# Side-chain edits to a minibinder against a Rotaria papain-family protein

The target was a peptidase C1A papain C-terminal domain-containing protein from Rotaria, and the sequence used may represent a single domain of it.

Target sequence: MPVHIGEKLYKRAPTNDEVALKTLLRKHGPMFIAFNVGNQKSASSLQIDISKIFNSYSSGIFDVPGCNERPLQNHAMLLVGYGHDKITGLDYWKVKNSWSTRWGENGFIRIRRGVNMGGIATNAYYIGSLSLS

Starting binder, 82 residues: MSKLEKKFDKFLEEKFEELEDLLKNRKLSKKERKEEVRKRAKALEDFIRLVAKNSKNPKYKRKLKSLAEALKWKIRFLLENL

The site comprised the target's N-terminal loop (Met1 to Tyr10), its C-terminal loop (Tyr125 to Ser133), a turn from His28 to Pro30, and strand residues including Phe32, Leu78 and Lys96. The binder approached it with helices 1 and 3. All structures and binding outcomes described here were computed, and none was measured in an assay.

Each variant was built on the incumbent, the best design up to that point, and compared with it. Edits were carried forward only when the variant became the new incumbent.

## Helix 3 and the hydrophobic surface

Editing Glu69 to Asp and Asn81 to Phe was predicted to leave a weaker binder. Glu69 had formed a salt bridge with target Lys96, and Asn81, near the end of helix 3, had rested against target Leu132. Aspartate has a shorter reach and phenylalanine needs more room, but the variant could not be placed reliably on the target, so neither explanation could be checked.

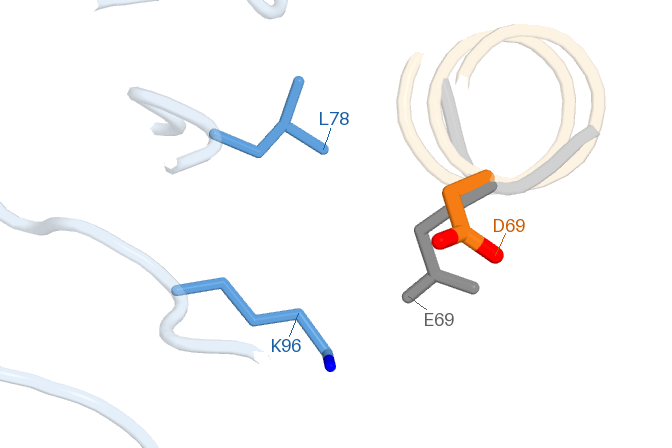
Binder Glu69 to Asp near target Leu78 and Lys96, with the variant laid onto the earlier pose, the old side chain gray, the new one orange and target residues blue. The close-ups each come from a single predicted structure, whose polar contacts are dashed; some don't hold up in repeat predictions, and the text doesn't count them.

The affinity of the Leu78 to His variant was estimated to be lower than the incumbent's. The binder's Leu78 had lain against target Leu130, Ser131 and Leu132. The variant's binding position was again uncertain, although a polar ring would plausibly suit this leucine-rich stretch less well than an aliphatic chain.

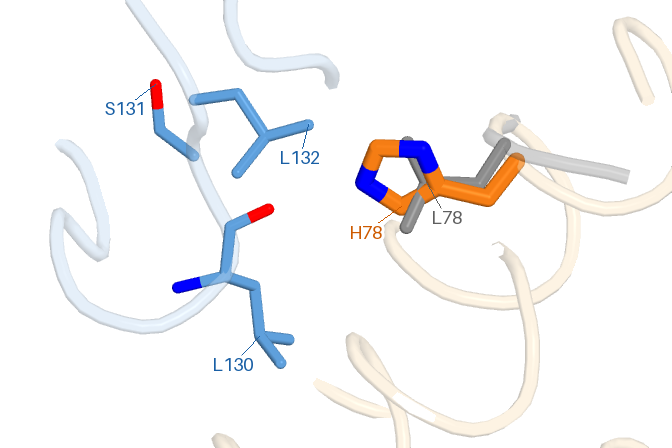
Binder Leu78 to His beside target Leu130, Ser131 and Leu132.

The Lys63 to Ser variant gained predicted affinity and became the incumbent. The lysine had stretched along target Val3, His4 and Ile5, whereas serine touched only Ile5. Elsewhere, binder Glu20 gained a hydrogen bond to the backbone of target Ser131, and binder Leu23 met target Leu132 as Phe77 and Asn81 left it. A small residue may have let helix 3 settle more comfortably beside the N-terminal loop.

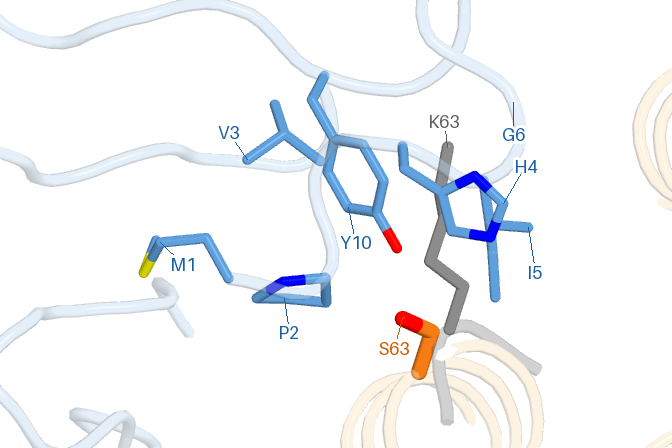
Binder Lys63 to Ser beside the target's N-terminal residues, including Val3, His4 and Ile5.

In the models, Ser66 to Ile seemed to leave affinity higher, and the edit was kept. Serine had only grazed target Phe32, while isoleucine packed against both Phe32 and Ala76 of the target. Covering an aromatic surface with a branched hydrocarbon was the likely benefit. Binder Ser63 also acquired a hydrogen bond to the backbone of target His4.

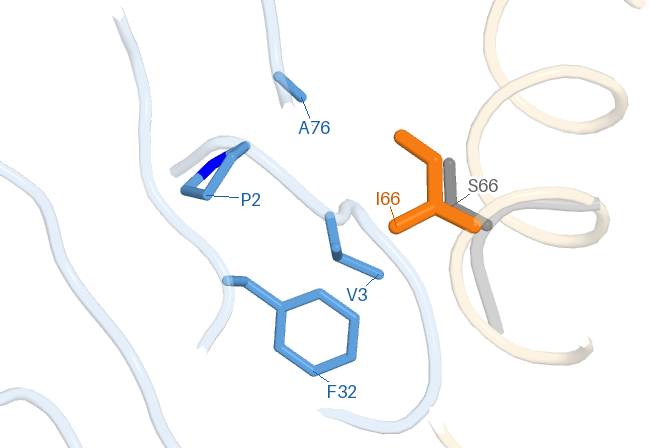
Binder Ser66 to Ile with target Pro2, Val3, Phe32 and Ala76.

The sequence containing Ala70 to Leu and Trp73 to Ala was predicted to bind more tightly, and both edits were carried forward. Ala70 had touched target Phe32 and Leu78, whereas leucine reached a broad hydrophobic cluster of Tyr10, Met31, Phe32, Tyr125, Tyr126 and Ile127. One helical turn along, Ala73 retained the tryptophan's contacts with target Pro30 and Leu78 but gave up Val80 and Phe108. Moving bulk from one turn to the other may have seated the helix better, though the separate contributions were not resolved.

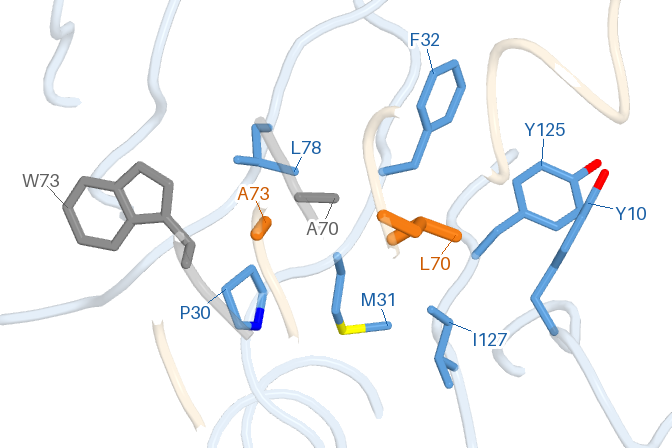
Binder Ala70 to Leu and Trp73 to Ala among target Tyr10, Pro30, Met31, Phe32, Leu78, Tyr125 and Ile127.

Following Glu69 to Thr, the modelled complex was more stable, and this variant became the incumbent. By this stage the glutamate had lost its salt bridge and had no consistent partner on the target. Threonine packed against target Phe32, so the gain probably came from exchanging an idle charge for a short side chain whose methyl group could meet the ring.

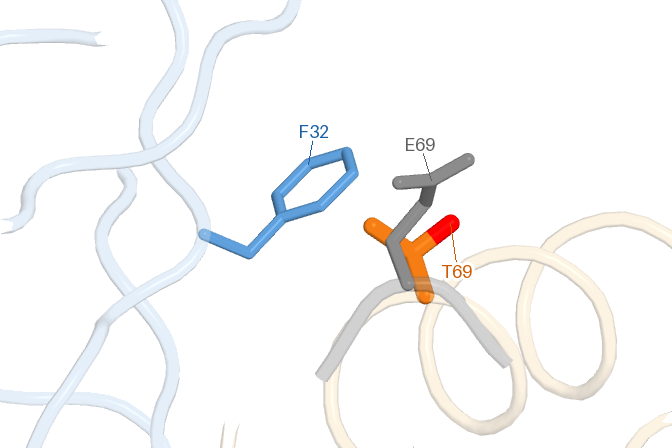
Binder Glu69 to Thr next to target Phe32.

Ala73 to Val was expected to leave a weaker binder, so alanine stayed. Valine touched the same target residues, Pro30 and Leu78, while binder Thr69 lost target Phe32 and binder Lys59 lost target Val3. With Leu70 in place, the extra bulk may have propped the helix away from the surface. Valine also favors helices less than alanine does.

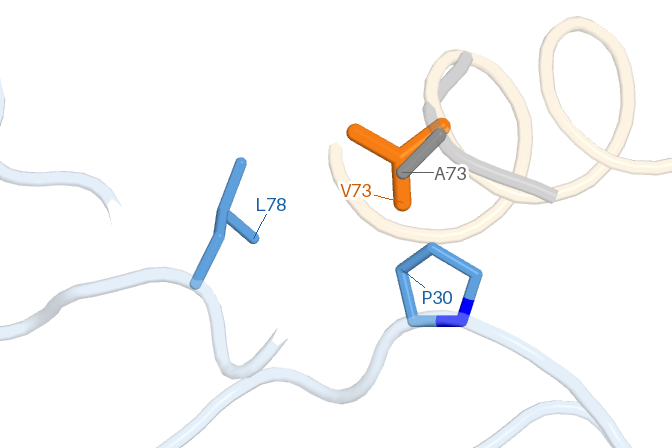
Binder Ala73 to Val against target Pro30 and Leu78.

## The two terminal loops and the Pro30 turn

The affinity of the variant with Leu23 to Phe and Tyr60 to Phe was estimated to be far below the incumbent's. On helix 1, Leu23 had packed against target Leu132, but phenylalanine found no lasting contact, and binder Glu20 and Lys24 also lost interactions with that loop. At the start of helix 3, Phe60 met target Ile5 where tyrosine had brushed Val3. A loosened hold on the C-terminal loop was a plausible cause, but either edit could have contributed.

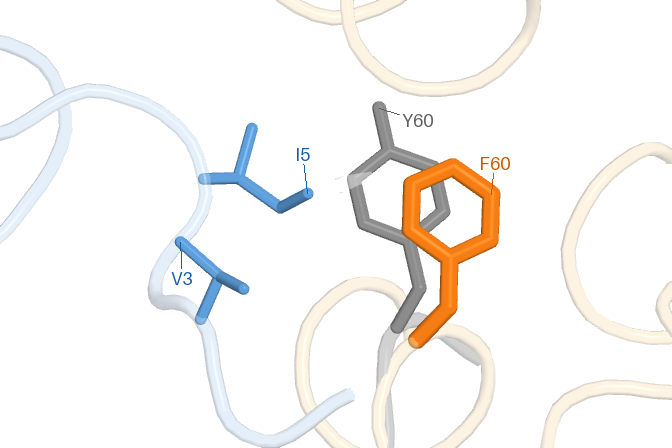
Binder Tyr60 to Phe near target Val3 and Ile5.

The variant with Lys59 to Ile and Tyr60 to Ser kept about the same predicted affinity and was not adopted. Position 59 exchanged target Val3 for His4, and Ser60 only skimmed His4 and Ile5. Binder Met1, Ser63 and Leu64 picked up interactions with target Ile5. This edge appeared able to rearrange at little cost, without needing an aromatic ring at position 60.

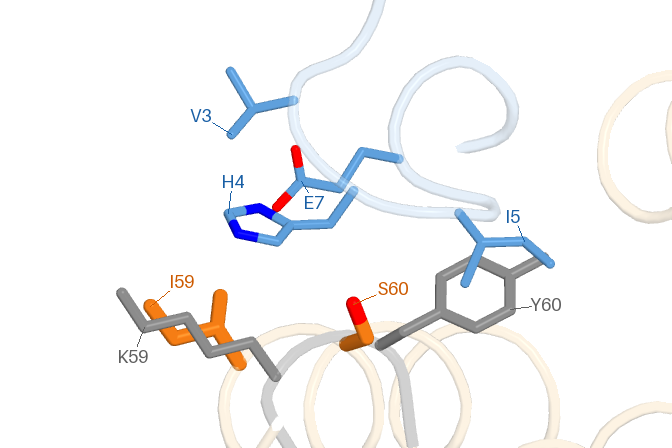
Binder Lys59 to Ile and Tyr60 to Ser beside target Val3, His4, Ile5 and Glu7.

Lys74 to Val with Leu82 to Ile seemed to leave computed affinity much lower. Lys74 had hydrogen-bonded to the backbone of target His28, Ile127 and Ser129, whereas valine merely packed against Pro30 and Leu130. At the binder's C-terminus, Ile82 kept only a faint contact with target Leu132, against which leucine had packed. A lysine amino group can satisfy several backbone carbonyls at once, which made its removal the likelier cause, although it was not tested alone.

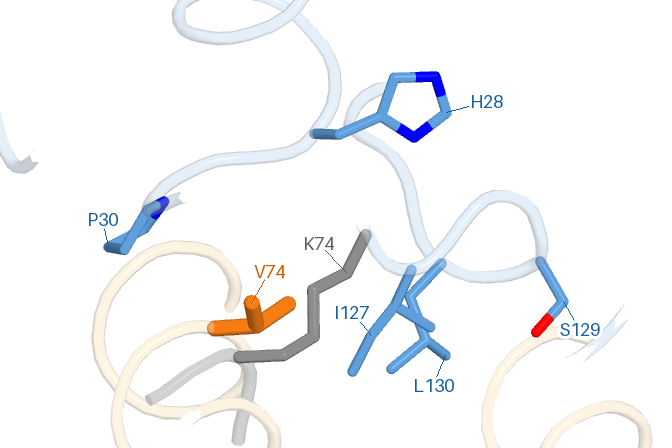
Binder Lys74 to Val among target His28, Pro30, Ile127, Ser129 and Leu130.

The sequence containing Phe16 to Met and Phe77 to Trp bound more tightly in the prediction and became the incumbent. On helix 1, methionine preserved the contacts with target Leu9, Ile127 and Leu130. On helix 3, tryptophan extended the contact with target Gly29 and Pro30 to His28. Binder Glu5 and Asn57 also gained hydrogen bonds to target His4. A flexible chain among aliphatic residues and a broader ring over the turn were both reasonable fits, and the gain could not be assigned to either.

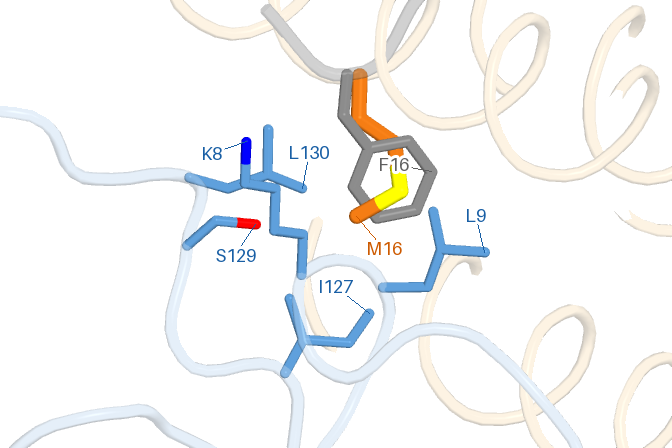
Binder Phe16 to Met with target Lys8, Leu9, Ile127, Ser129 and Leu130.

Following Arg62 to Lys, the complex was predicted to be about equally stable, so arginine was retained. Arginine had lain against target Met1, which lysine scarcely reached. Binder Asn57 and Lys59 lost target His4, while binder Asp9 gained target Ile5. The exchange preserved the charge, and these peripheral contacts seemed to matter little.

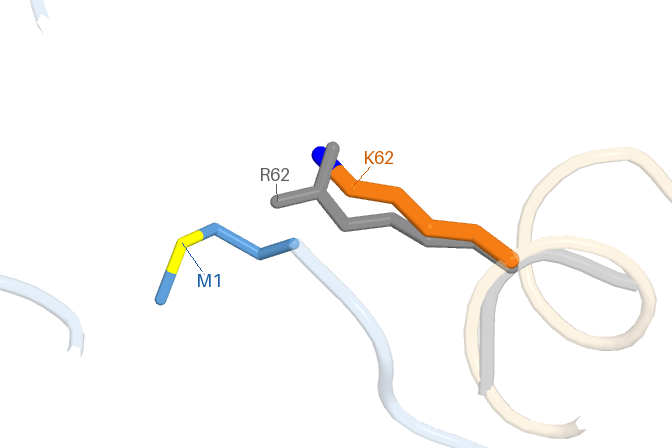
Binder Arg62 to Lys near target Met1.

Asp9 to Glu together with Ile66 to Pro was predicted to leave a much weaker binder. On helix 1, Asp9 had hydrogen-bonded to the backbone of target Gly6 and touched Leu9, but the longer glutamate packed against Ile5 instead. Ile66 had by now covered target Tyr10, Phe32 and Tyr125, of which proline kept only Phe32. Proline lacks the amide hydrogen that a helix needs, so distortion of helix 3 may have added to the lost interactions.

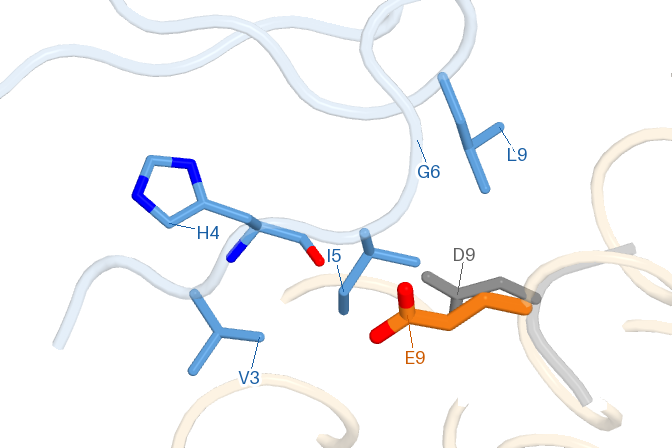
Binder Asp9 to Glu beside target Val3, His4, Ile5, Gly6 and Leu9.

## The length of helix 3 and the interface rim

The affinity of the variant with Leu67 to His and Lys74 to Phe was estimated to be much lower than the incumbent's. Leu67 had nestled against target Ile5, Leu9 and Tyr10, and Lys74 had bonded to the backbone of target His28, Ile127, Ser129 and Leu130. No dependable binding arrangement emerged for the variant. By inference, it introduced polarity at a hydrophobic patch and removed a hydrogen-bond donor from a site that used one.

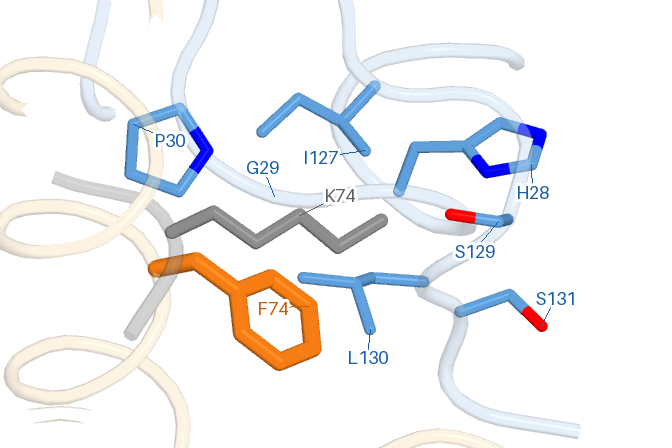
Binder Lys74 to Phe near target His28, Pro30, Ile127, Ser129 and Leu130.

The variant with Leu71 to Ile and Trp77 to Gln lost predicted affinity. Position 71 was marginal in both forms, grazing target Ile127 and Leu130 as leucine and only Ile127 as isoleucine. Glutamine at position 77 kept target Pro30 but no longer covered His28 and Gly29. Losing the ring over this turn was the more evident change, though an effect of isoleucine on the binder's own packing could not be excluded.

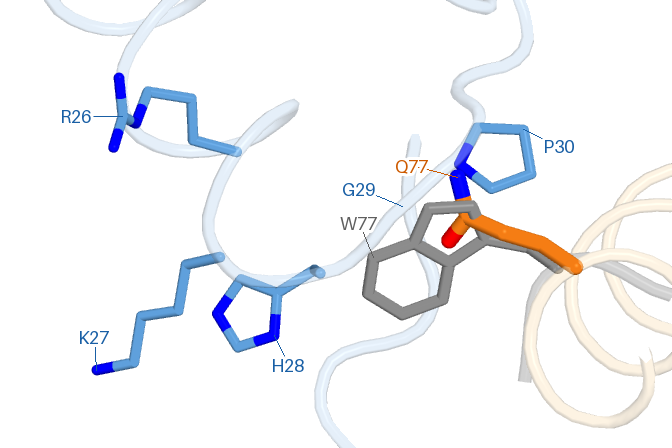
Binder Trp77 to Gln beside the target segment from Arg26 to Pro30.

Glu5 to Val with Tyr60 to Trp appeared to leave modelled affinity far lower. Both original residues had engaged target His4, Glu5 through a hydrogen bond. Valine instead packed against target Val3 and Ile5, and tryptophan also moved to Ile5. Binder Asp9 and Glu13 lost contacts with target Leu9 and Lys8, respectively. The added hydrophobic bulk may have displaced the N-terminal loop, and the extra contacts around Ile5 did not compensate.

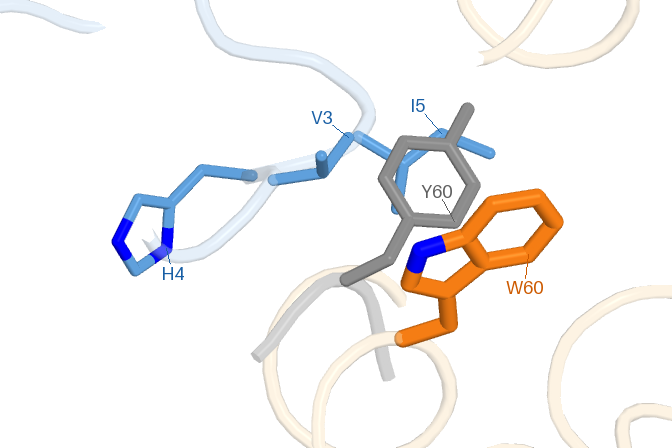
Binder Tyr60 to Trp near target Val3, His4 and Ile5.

The sequence containing Arg62 to Leu was computed to bind with essentially unchanged tightness and was set aside. Leucine kept the contact with target Met1 and added Pro2. Binder Glu17 gained a salt bridge with target Lys8, while binder Glu5 lost its bond to target His4. Together with the lysine variant, this suggested that position 62 needed no particular charge.

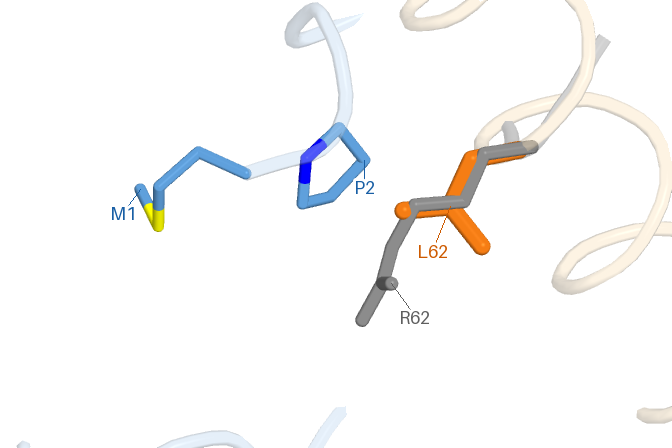
Binder Arg62 to Leu with target Met1 and Pro2.

Following Lys74 to Ile and Leu78 to Lys, the predicted complex was far less stable. Isoleucine packed against target Pro30, Ile127 and Leu130 but could not reproduce the lysine's backbone hydrogen bonds. Lys78 bonded to the backbone of target Ser131 and kept Leu130, but lost Leu132. The result agreed with the earlier variants at both positions, and suggested that a lysine one turn away could not substitute for Lys74.

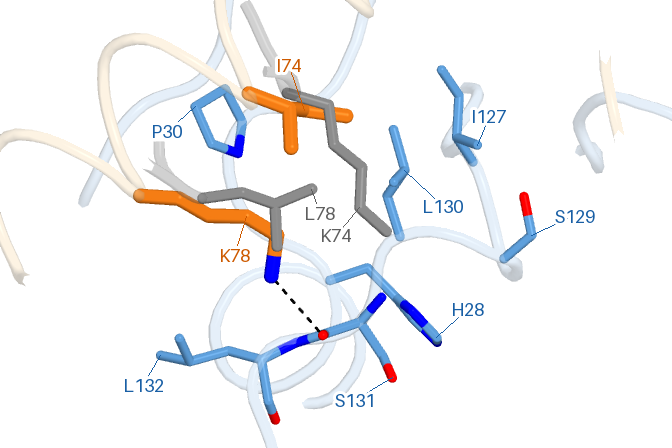
Binder Lys74 to Ile and Leu78 to Lys beside target His28, Pro30, Ile127 and Ser129 to Leu132.

Ser63 to Ala was predicted to leave an about equally good binder, and serine remained. Alanine kept the packing against target Ile5 and the bond from its own backbone to target Tyr10, but lost serine's other hydrogen bonds, to Tyr10 and the backbone of His4. Small size therefore seemed more important here than the hydroxyl group.

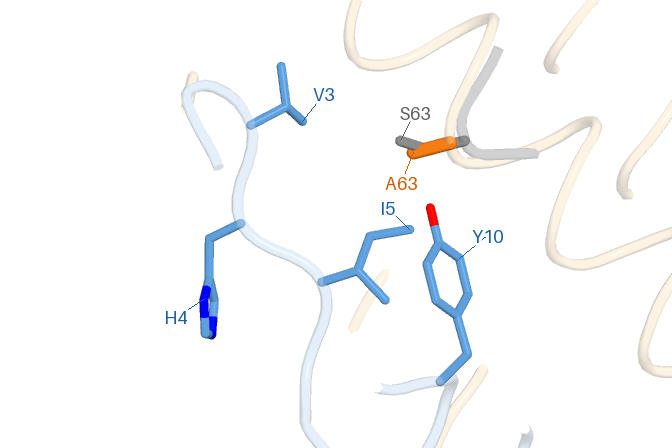
Binder Ser63 to Ala with target Val3, His4, Ile5 and Tyr10.

## The assembled interface

The best design carried Phe16 to Met, Lys63 to Ser, Ser66 to Ile, Glu69 to Thr, Ala70 to Leu, Trp73 to Ala and Phe77 to Trp. It was predicted to bind far better than the starting design, and its interface was modelled with confidence.

Final binder: MSKLEKKFDKFLEEKMEELEDLLKNRKLSKKERKEEVRKRAKALEDFIRLVAKNSKNPKYKRSLKILATLLKAKIRWLLENL

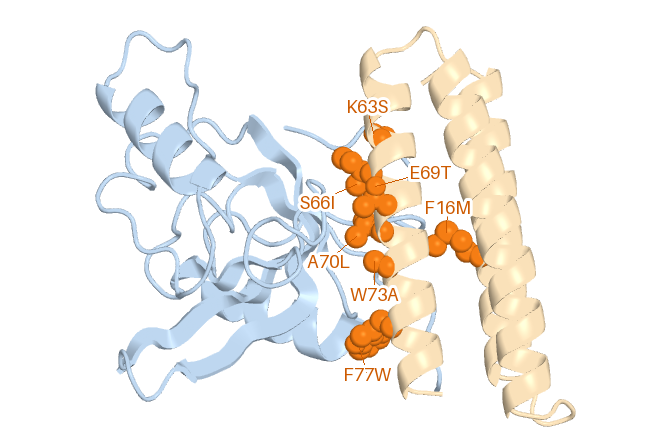
The final complex, with the target pale blue, the binder pale orange and side chains that differ from the start shown as orange spheres.

## What the target wants from a binder

The predictions favored a largely hydrophobic face on helix 3. Binder Ile66, Leu67 and Leu70 together covered the surface around target Tyr10 and Phe32, with the short, uncharged Thr69 alongside. Small residues were preferred on either side: serine or alanine at position 63, and alanine at 73 once Leu70 was present. Farther along, the models favored a broad aromatic ring at 77 over target His28 to Pro30, and leucine at 78 against target Leu130 and Leu132. Helix 1 supported this face with hydrophobic residues at 16 and 23 and backbone-directed hydrogen bonds from Asp9 and Glu20.

The main polar anchor appeared to be binder Lys74, bonded to the target backbone at His28 and the C-terminal loop. Every variant that made it hydrophobic had much lower predicted affinity, although each carried a second edit.

The predictions also argued against histidine or lysine at binder position 78 and valine at 73. Less certainly, because the edits came in pairs, they argued against proline at 66, histidine at 67, and phenylalanine or tryptophan at 60. Positions 59 and 62 tolerated the changes tried, and additional contacts with the tip of the target's N-terminal loop did not by themselves improve predicted binding.